# Nanobody variants against mRNA interferase MazF

Target, mRNA interferase MazF: MPIFKQGDIVRVPFPYTDRDTRQRRPALVVSAGQIGENAALVWVVMITSAENRPSNGDVAIPDYVASGLPAPSVVRPVKIATVESRHVETIGKLSDSTVGVVLTQVRAQIEG

Starting nanobody, numbered sequentially along the chain: QVQLVESGGGLVQPGGSLRLSCAASGFTFNIIWMSWVRQAPGEGFEWVSSIFRSGETYDGDSAKGRFTTSRDDAKNTLYLQMSNLQPEDTGVYYCATYNRVSALGFRSSWGQGTQVTVSS

Co-folded model of the target and the binder:
């Protein structure tokens, strides 16, 4: 079985960390599990505070505690990233219905 | 199960400081994050701040610049150092935890709260 599944809420390294600052941010797994050679990669979309400036396509997360998030949050599908699976820590799971909304937004960005 | 007991609330004048504590006991080694949430009279819950076991903190807009969240792993205790308190900070302050209970199972727990009153 894959260690990570589509819909998992995870913590991942922040893409722009300098050598002395290491921040980990919550994200949603959108790939069908681990992908790539030796299942070493995961595609994630970033999750950010609902108190931040809104962006088009943001998906609200109902009941953020039930999803494992420490703060009121949205999924931001335009912030997609590839991360190495060894750096990923699962902290919860997003509901299937909300995952579906996120995936619709991701597909729209890819297909035009 | 995780049991949470908040303390340190009280009456202070505007501009004053308080340090809230939340002692966690029971099944504490699998705590993923802890948070402070408050409720003003007649209002809903407002998220104040959270901290992961790794020490990384997240602050709500009401906390930024005035409140500091920390934890003492040896004592399983969460702290909220509040400064420059104002009447709008009045409310019941709750500690909450989120912890792993099995490989894929998670649970949240809440304390009973501690009253903070800021009044001239």
């Amino acid at each position: 079985m894959p260690i990570f599944k589509q819909g998992d809420i995870v913590r991942v390294p922040f893409p722009y960390t300098d050598r002395d600052t290491r921040q980990r941010r919550p994200a949603l797994v959108v790939s069908a599990g681990q992908i790539g050679e030796n299942a070493a990669l995961v595609w994630v979309v970033m999750i950010t505070s609902a108190e931040n400036r809104p962006s088009n396509g943001d998906v609200a997360i109902p009941d953020y505690v039930a999803s494992g998030l420490p703060a009121p949050s949205v999924v931001r599908p335009v912030k997609i990233a590839t991360v190495e699976s060894r750096h990923v820590e699962t902290i919860g799971k997003l509901s299937d219905s909300t995952v579906g909304v996120v995936l619709t937004q991701v597909r729209a960005q890819i297909e035009g | 199960q995780v049991q949470l007991v908040e303390s340190g609330g009280g009456l202070v004048q505007p501009g004053g400081s308080l340090r809230l504590s939340c002692a966690a006991s029971g099944f504490t080694f699998n705590i993923i994050w802890m948070s402070w949430v408050r409720q003003a009279p007649g209002e809903g819950f407002e998220w104040v701040s959270s901290i992961f076991r790794s020490g990384e903190t997240y602050d709500g807009d009401s906390a930024k610049g005035r409140f500091t969240t920390s934890r003492d792993d040896a004592k399983n205790t969460l702290y909220l150092q509040m400064s420059n308190l104002q009447p709008e900070d009045t409310g019941v302050y709750y500690c909450a935890t989120y912890n792993r209970v099995s490989a894929l199972g998670f649970r949240s727990s809440w304390g009973q709260g501690t009253q903070v009153t800021v009044s001239s």

All structures here were computed, not measured, so every binding effect is a prediction.

## 1. Positions 52 and 108

The binder's phenylalanine 52 was mutated to leucine and serine 108 to tyrosine. Phe52, in CDR2, had rested against the target's Arg11, Pro70 and Ile91, while Ser108, in CDR3, grazed Val65. With these mutations, predicted association seemed to deteriorate sharply.

Tyr108 packed against Val65, but Leu52 reached only Pro70. The pose shifted, breaking the binder's Glu56 salt bridge to Arg11 and its Asp61 backbone hydrogen bond to Glu51. Leucine was perhaps too small to span the site.

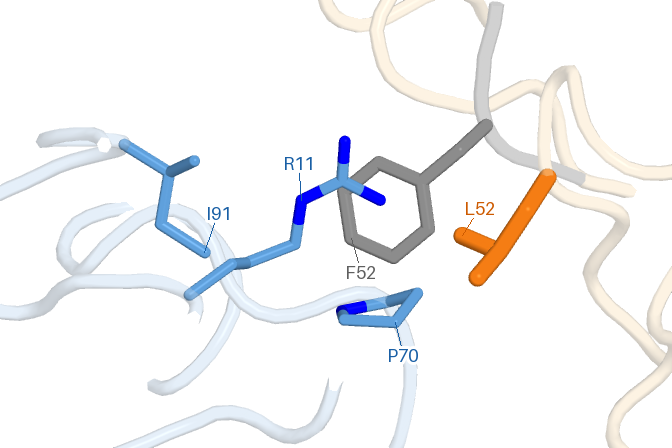
Phenylalanine 52 to leucine beside Arg11, Pro70 and Ile91, with the old side chain gray, the new one orange and target residues blue. Each close-up shows one of several predicted models, with close polar atoms joined by dashes; some don't hold up in repeat predictions, and the text doesn't count them.

## 2. Positions 32 and 52

Isoleucine 32, a CDR1 residue brushing the target's Ile91, became lysine, and phenylalanine 52 became glutamine. Against the target, this made for a much worse predicted binder. No reliable pose emerged, possibly because both mutations put polar groups beside hydrophobic Ile91.

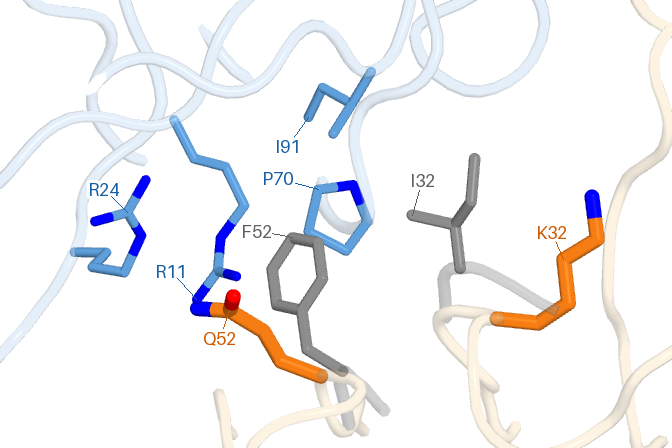
Phenylalanine 52 to glutamine and isoleucine 32 to lysine, overlaid near Arg11, Pro70 and Ile91.

## 3. Positions 98 and 106

In CDR3, tyrosine 98 was changed to glycine and phenylalanine 106 to aspartate. Tyr98 had lain against the target's Gly68 and hydrogen-bonded to the Ile91 backbone; Phe106 had covered Ile91 and Gly92. The mutant's computed binding was greatly diminished, and its placement was uncertain. Removing two rings and adding a charge probably suited this uncharged patch poorly.

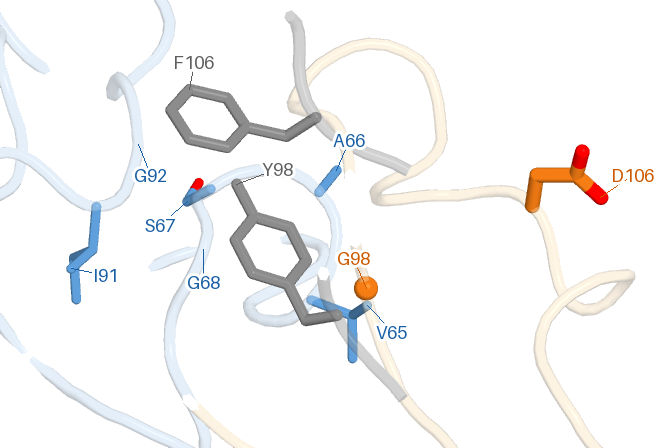
Tyrosine 98 to glycine and phenylalanine 106 to aspartate, overlaid near Gly68, Ile91 and Gly92.

## 4. Positions 50 and 108

Serine 50 was mutated to histidine and serine 108, at the edge of the target's Val65, to phenylalanine. Ser50, in CDR2, had sat against the target's Pro70 and hydrogen-bonded to its backbone. For this variant, predicted binding was far lower, with no dependable pose. Histidine may have crowded Pro70, though Phe108 could also have contributed.

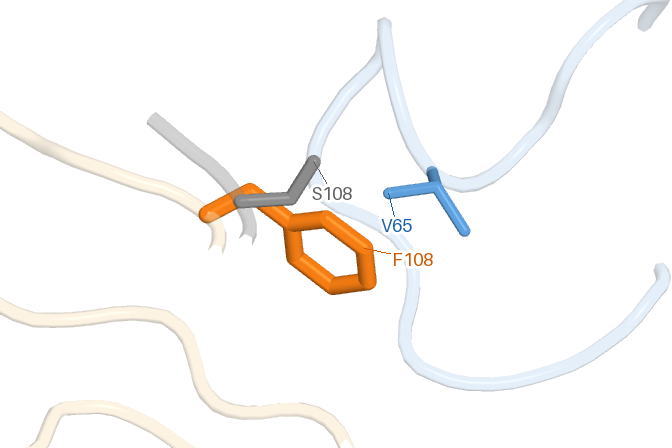
Serine 108 to phenylalanine, overlaid near Val65.

## 5. Positions 52 and 56

Phenylalanine 52 became tryptophan, and glutamate 56, the CDR2 salt-bridge partner of the target's Arg11, became aspartate. Our model suggested that the pair enhanced recognition of the target, and this variant became the baseline.

Trp52 kept Arg11, Pro70 and Ile91, while the shorter Asp56 only skimmed Arg11 and Gln23. The larger ring plausibly filled the site better, although the mutations were not tested separately.

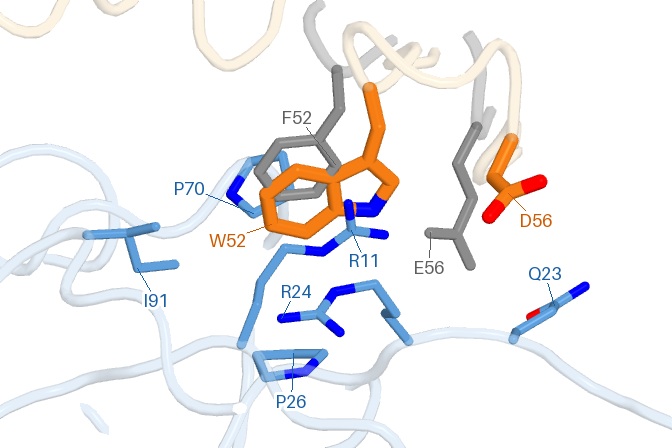
Phenylalanine 52 to tryptophan and glutamate 56 to aspartate among Arg11, Gln23, Pro70 and Ile91.

## 6. Positions 54 and 98

Serine 54, in CDR2 and barely reaching the target's Arg11, was changed to aspartate, and tyrosine 98, on Gly68 and Ile91, to histidine. This form was predicted to grip the target less tightly than the baseline.

Asp54 formed a salt bridge with Arg11, but His98 traded the tyrosine's contacts for Val65. The binder's Leu104 and Phe106 gained packing, while Trp33 and Arg100 lost polar bonds. That rearrangement apparently outweighed the new bridge.

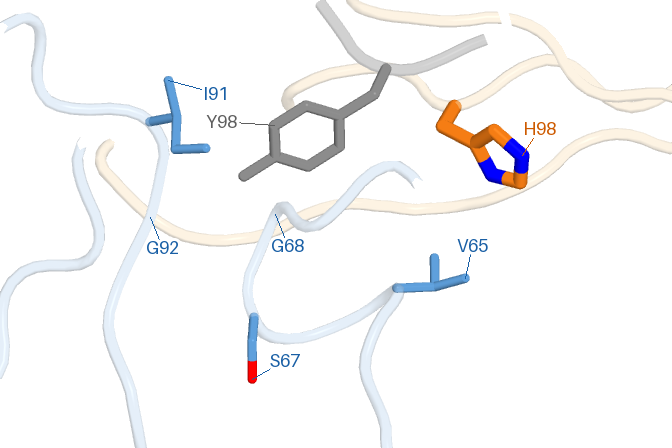
Tyrosine 98 to histidine near Val65, Gly68 and Ile91.

## 7. Positions 52 and 56

Tryptophan 52, spanning the target's Arg11, Pro70 and Ile91, was returned to phenylalanine, and aspartate 56, near Arg11, became asparagine. With both changes, modelled association appeared to deteriorate severely, leaving no credible pose. The starting design had docked with Phe52 and Glu56, so the smaller ring may have needed that salt bridge.

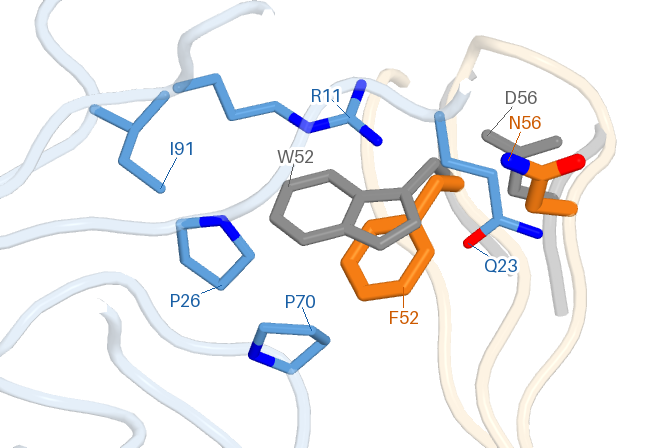
Tryptophan 52 to phenylalanine and aspartate 56 to asparagine, overlaid near Arg11, Gln23, Pro70 and Ile91.

## 8. Positions 33 and 100

Tryptophan 33 was mutated to methionine and arginine 100 to glutamine. Trp33, in CDR1, had covered the target's Val65, Gly68, Leu69 and Pro70 and hydrogen-bonded to the Gly68 backbone. Arg100, in CDR3, had paired with Glu89 and bonded to the Thr90 backbone.

The mutations made for a far worse binder in the prediction, with no settled pose. Methionine lacks the indole's breadth and hydrogen-bond donor, and glutamine lacks the charge; either loss could have mattered.

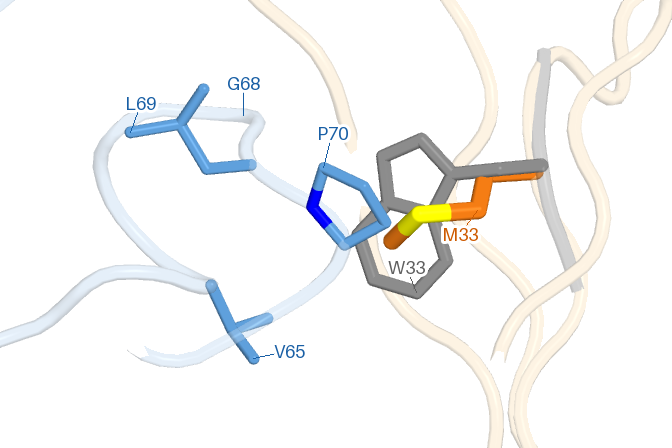
Tryptophan 33 to methionine, overlaid near Val65, Gly68, Leu69 and Pro70.

## 9. Positions 56 and 104

Aspartate 56 became alanine, and leucine 104, in CDR3, became isoleucine. They had only lightly touched the target, Asp56 at Arg11 and Gln23 and Leu104 at Thr90. Predicted binding was diminished in this mutant. Ala56 packed against Gln23, and Ile104 made no lasting contact. Even a loosely placed acid may have helped near positive Arg11.

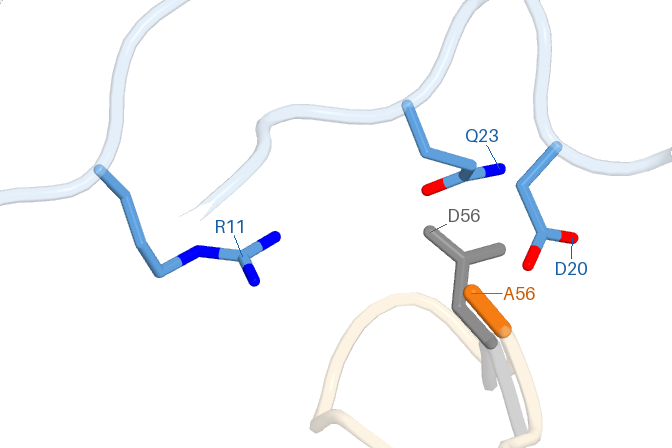
Aspartate 56 to alanine near Arg11, Asp20 and Gln23.

## 10. Positions 32 and 52

Isoleucine 32 was changed to methionine and tryptophan 52 to phenylalanine, both beside the target's Ile91. For this pair, computed binding was much lower, and the pose was unresolved. As in variant 7, Phe52 lacked Glu56, which again suggested a need for the larger ring, though Met32 may have shared the blame.

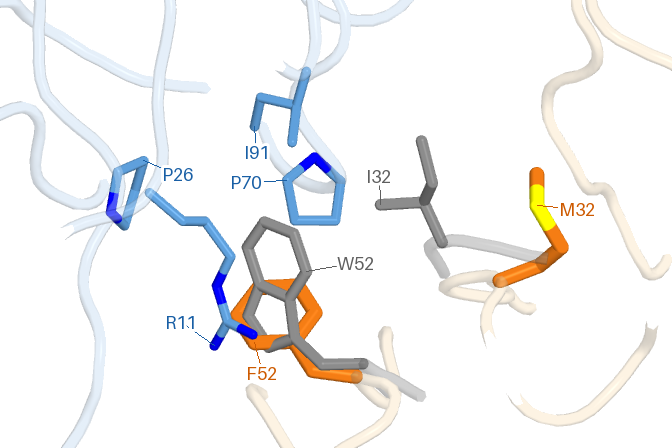
Tryptophan 52 to phenylalanine and isoleucine 32 to methionine, overlaid near Arg11, Pro70 and Ile91.

## 11. Positions 35 and 98

Serine 35, a CDR1 residue grazing the target's Pro70, became valine, and tyrosine 98, on Gly68 and Ile91, became methionine. Our model suggested that these mutations strongly hindered recognition, and it gave no trustworthy pose. Methionine could not replace the tyrosine hydroxyl, and branched valine may have fitted poorly beside Pro70.

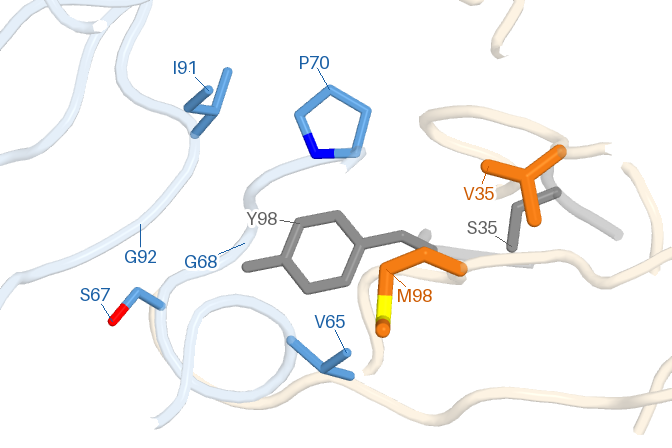
Tyrosine 98 to methionine and serine 35 to valine near Gly68, Pro70 and Ile91.

## 12. Positions 56 and 98

Aspartate 56, near the target's Arg11 and Gln23, was mutated to leucine, and tyrosine 98 to arginine. This form was expected to grip far less tightly.

Arg98 reproduced the tyrosine's Gly68 packing and Ile91 hydrogen bond, while Leu56 merely brushed Gln23. The binder's Trp33 lost Val65, and Phe106 lost Gly92. These modest changes did not fully explain so large a drop.

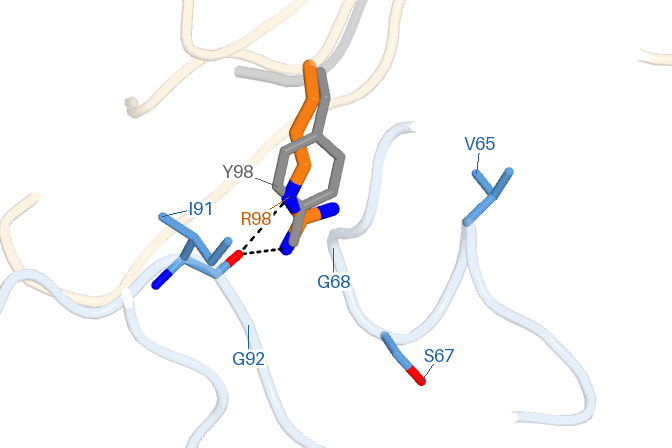
Tyrosine 98 to arginine near Val65, Gly68 and Ile91.

## 13. Positions 50 and 104

Serine 50, bonded to the target's Pro70 backbone, became arginine, and leucine 104, just touching Thr90, became phenylalanine. With these mutations, predicted association seemed to worsen markedly, and no convincing pose remained. Like histidine earlier, arginine was probably too bulky at position 50, although neither was tested alone.

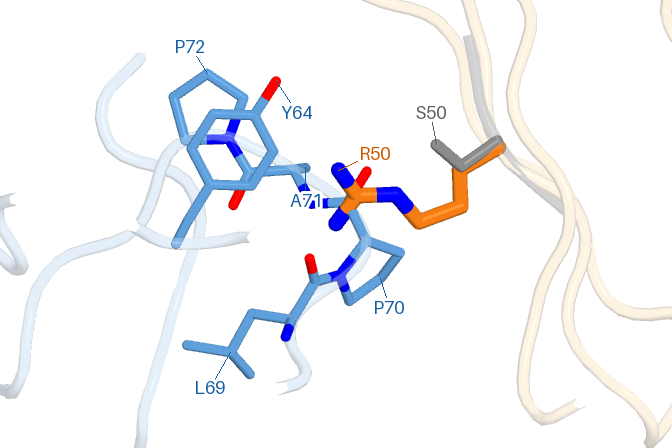
Serine 50 to arginine, overlaid near Leu69, Pro70 and Ala71.

## 14. Positions 33 and 100

Tryptophan 33, across the target's Val65 and Gly68 to Pro70, was changed to methionine, and arginine 100, on Glu89 and Thr90, to leucine. The result was a much worse predicted binder that could not be placed reliably. Because variant 8 removed the same two side chains, their contributions stayed entangled.

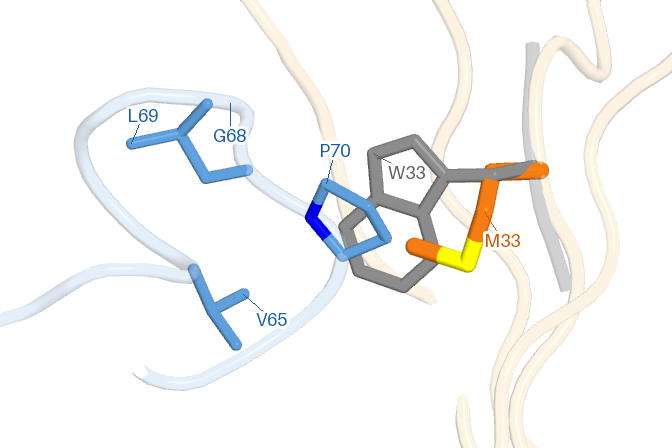
Tryptophan 33 to methionine, overlaid beside Val65, Gly68, Leu69 and Pro70.

## 15. Positions 54 and 99

Serine 54, at the fringe of the target's Arg11, was mutated to aspartate, and asparagine 99, a CDR3 residue without stable target contact, to arginine. The mutant's predicted binding was enhanced, and it became the baseline.

Asp54 again bridged to Arg11, this time with Tyr98 intact, while Arg99 stayed off the target. The binder's Trp47 gained packing against Glu51, and Arg100 lost its Glu89 bridge. The added acid was the likelier benefit, though an indirect effect of Arg99 remained possible.

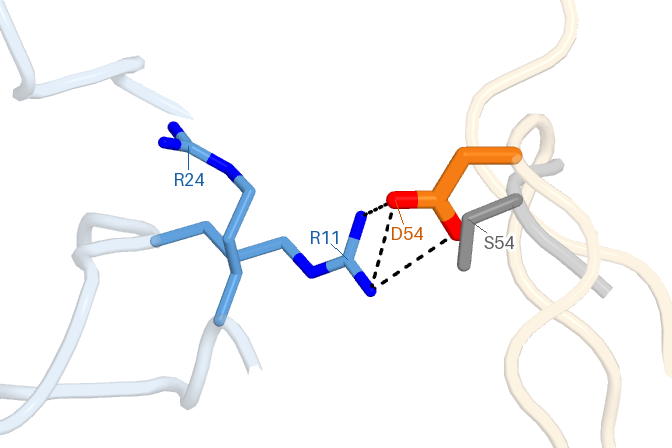
Serine 54 to aspartate near Arg11 and Arg24.

## 16. Positions 54 and 98

Aspartate 54, paired with the target's Arg11, became glutamate, and tyrosine 98, on Gly68 and Ile91, became glycine. For this variant, modelled binding was lower.

Glu54 kept the bridge, but Gly98 had no persistent contact. The binder's Ile32 and Ser35 gained contacts, while Trp47 lost its Pro70 hydrogen bond and Asp56 lost the Arg11 bridge it had in the baseline. The binder's Arg53 also approached like-charged Arg11. Removing the tyrosine probably unsettled the interface.

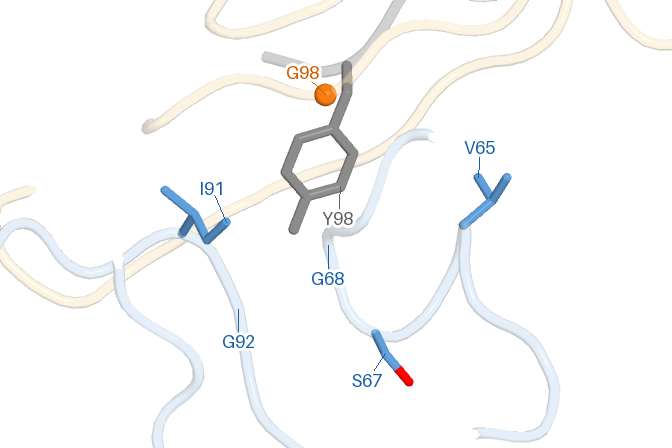
Tyrosine 98 to glycine near Val65, Gly68 and Ile91.

## What the target wants

Variant 15 was best overall, with a confidently modelled interface and far better predicted binding than the start. It carried Trp52, Asp54, Asp56 and Arg99.

Final sequence: QVQLVESGGGLVQPGGSLRLSCAASGFTFNIIWMSWVRQAPGEGFEWVSSIWRDGDTYDGDSAKGRFTTSRDDAKNTLYLQMSNLQPEDTGVYYCATYRRVSALGFRSSWGQGTQVTVSS

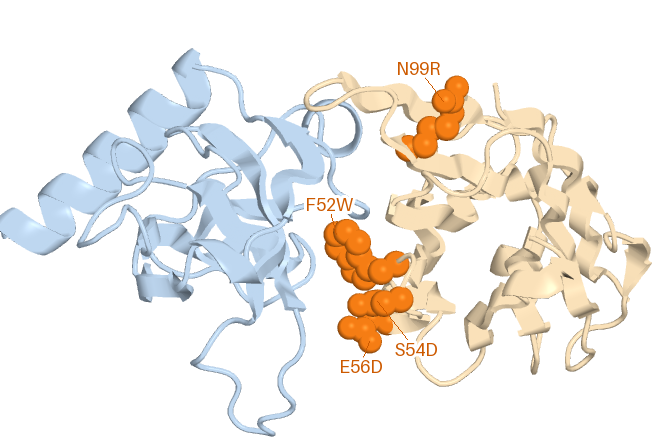
The final complex, with the target pale blue, the binder pale orange and mutated side chains as orange spheres.

The predictions favored aromatic cover from the binder around the target's Pro70 and Ile91. Trp33 lay over Val65 and Gly68 to Pro70, Trp52 spanned Arg11, Pro26, Pro70 and Ile91, and Tyr98 and Phe106 flanked Ile91. Framework Trp47 and CDR2 Tyr58 also met Pro70.

They also favored two acids, Asp54 and Asp56, facing the target's Arg11, and donors for its backbone: Trp33 to Gly68, Trp47 and a small Ser50 to Pro70, Tyr98 to Ile91, and Arg100 to Thr90.

Since mutations always came in pairs, individual effects remain inferences. The predictions argued against shrinking the ring at 52, replacing Tyr98, removing the acid at 56, enlarging Ser50, or losing Trp33 and Arg100 together.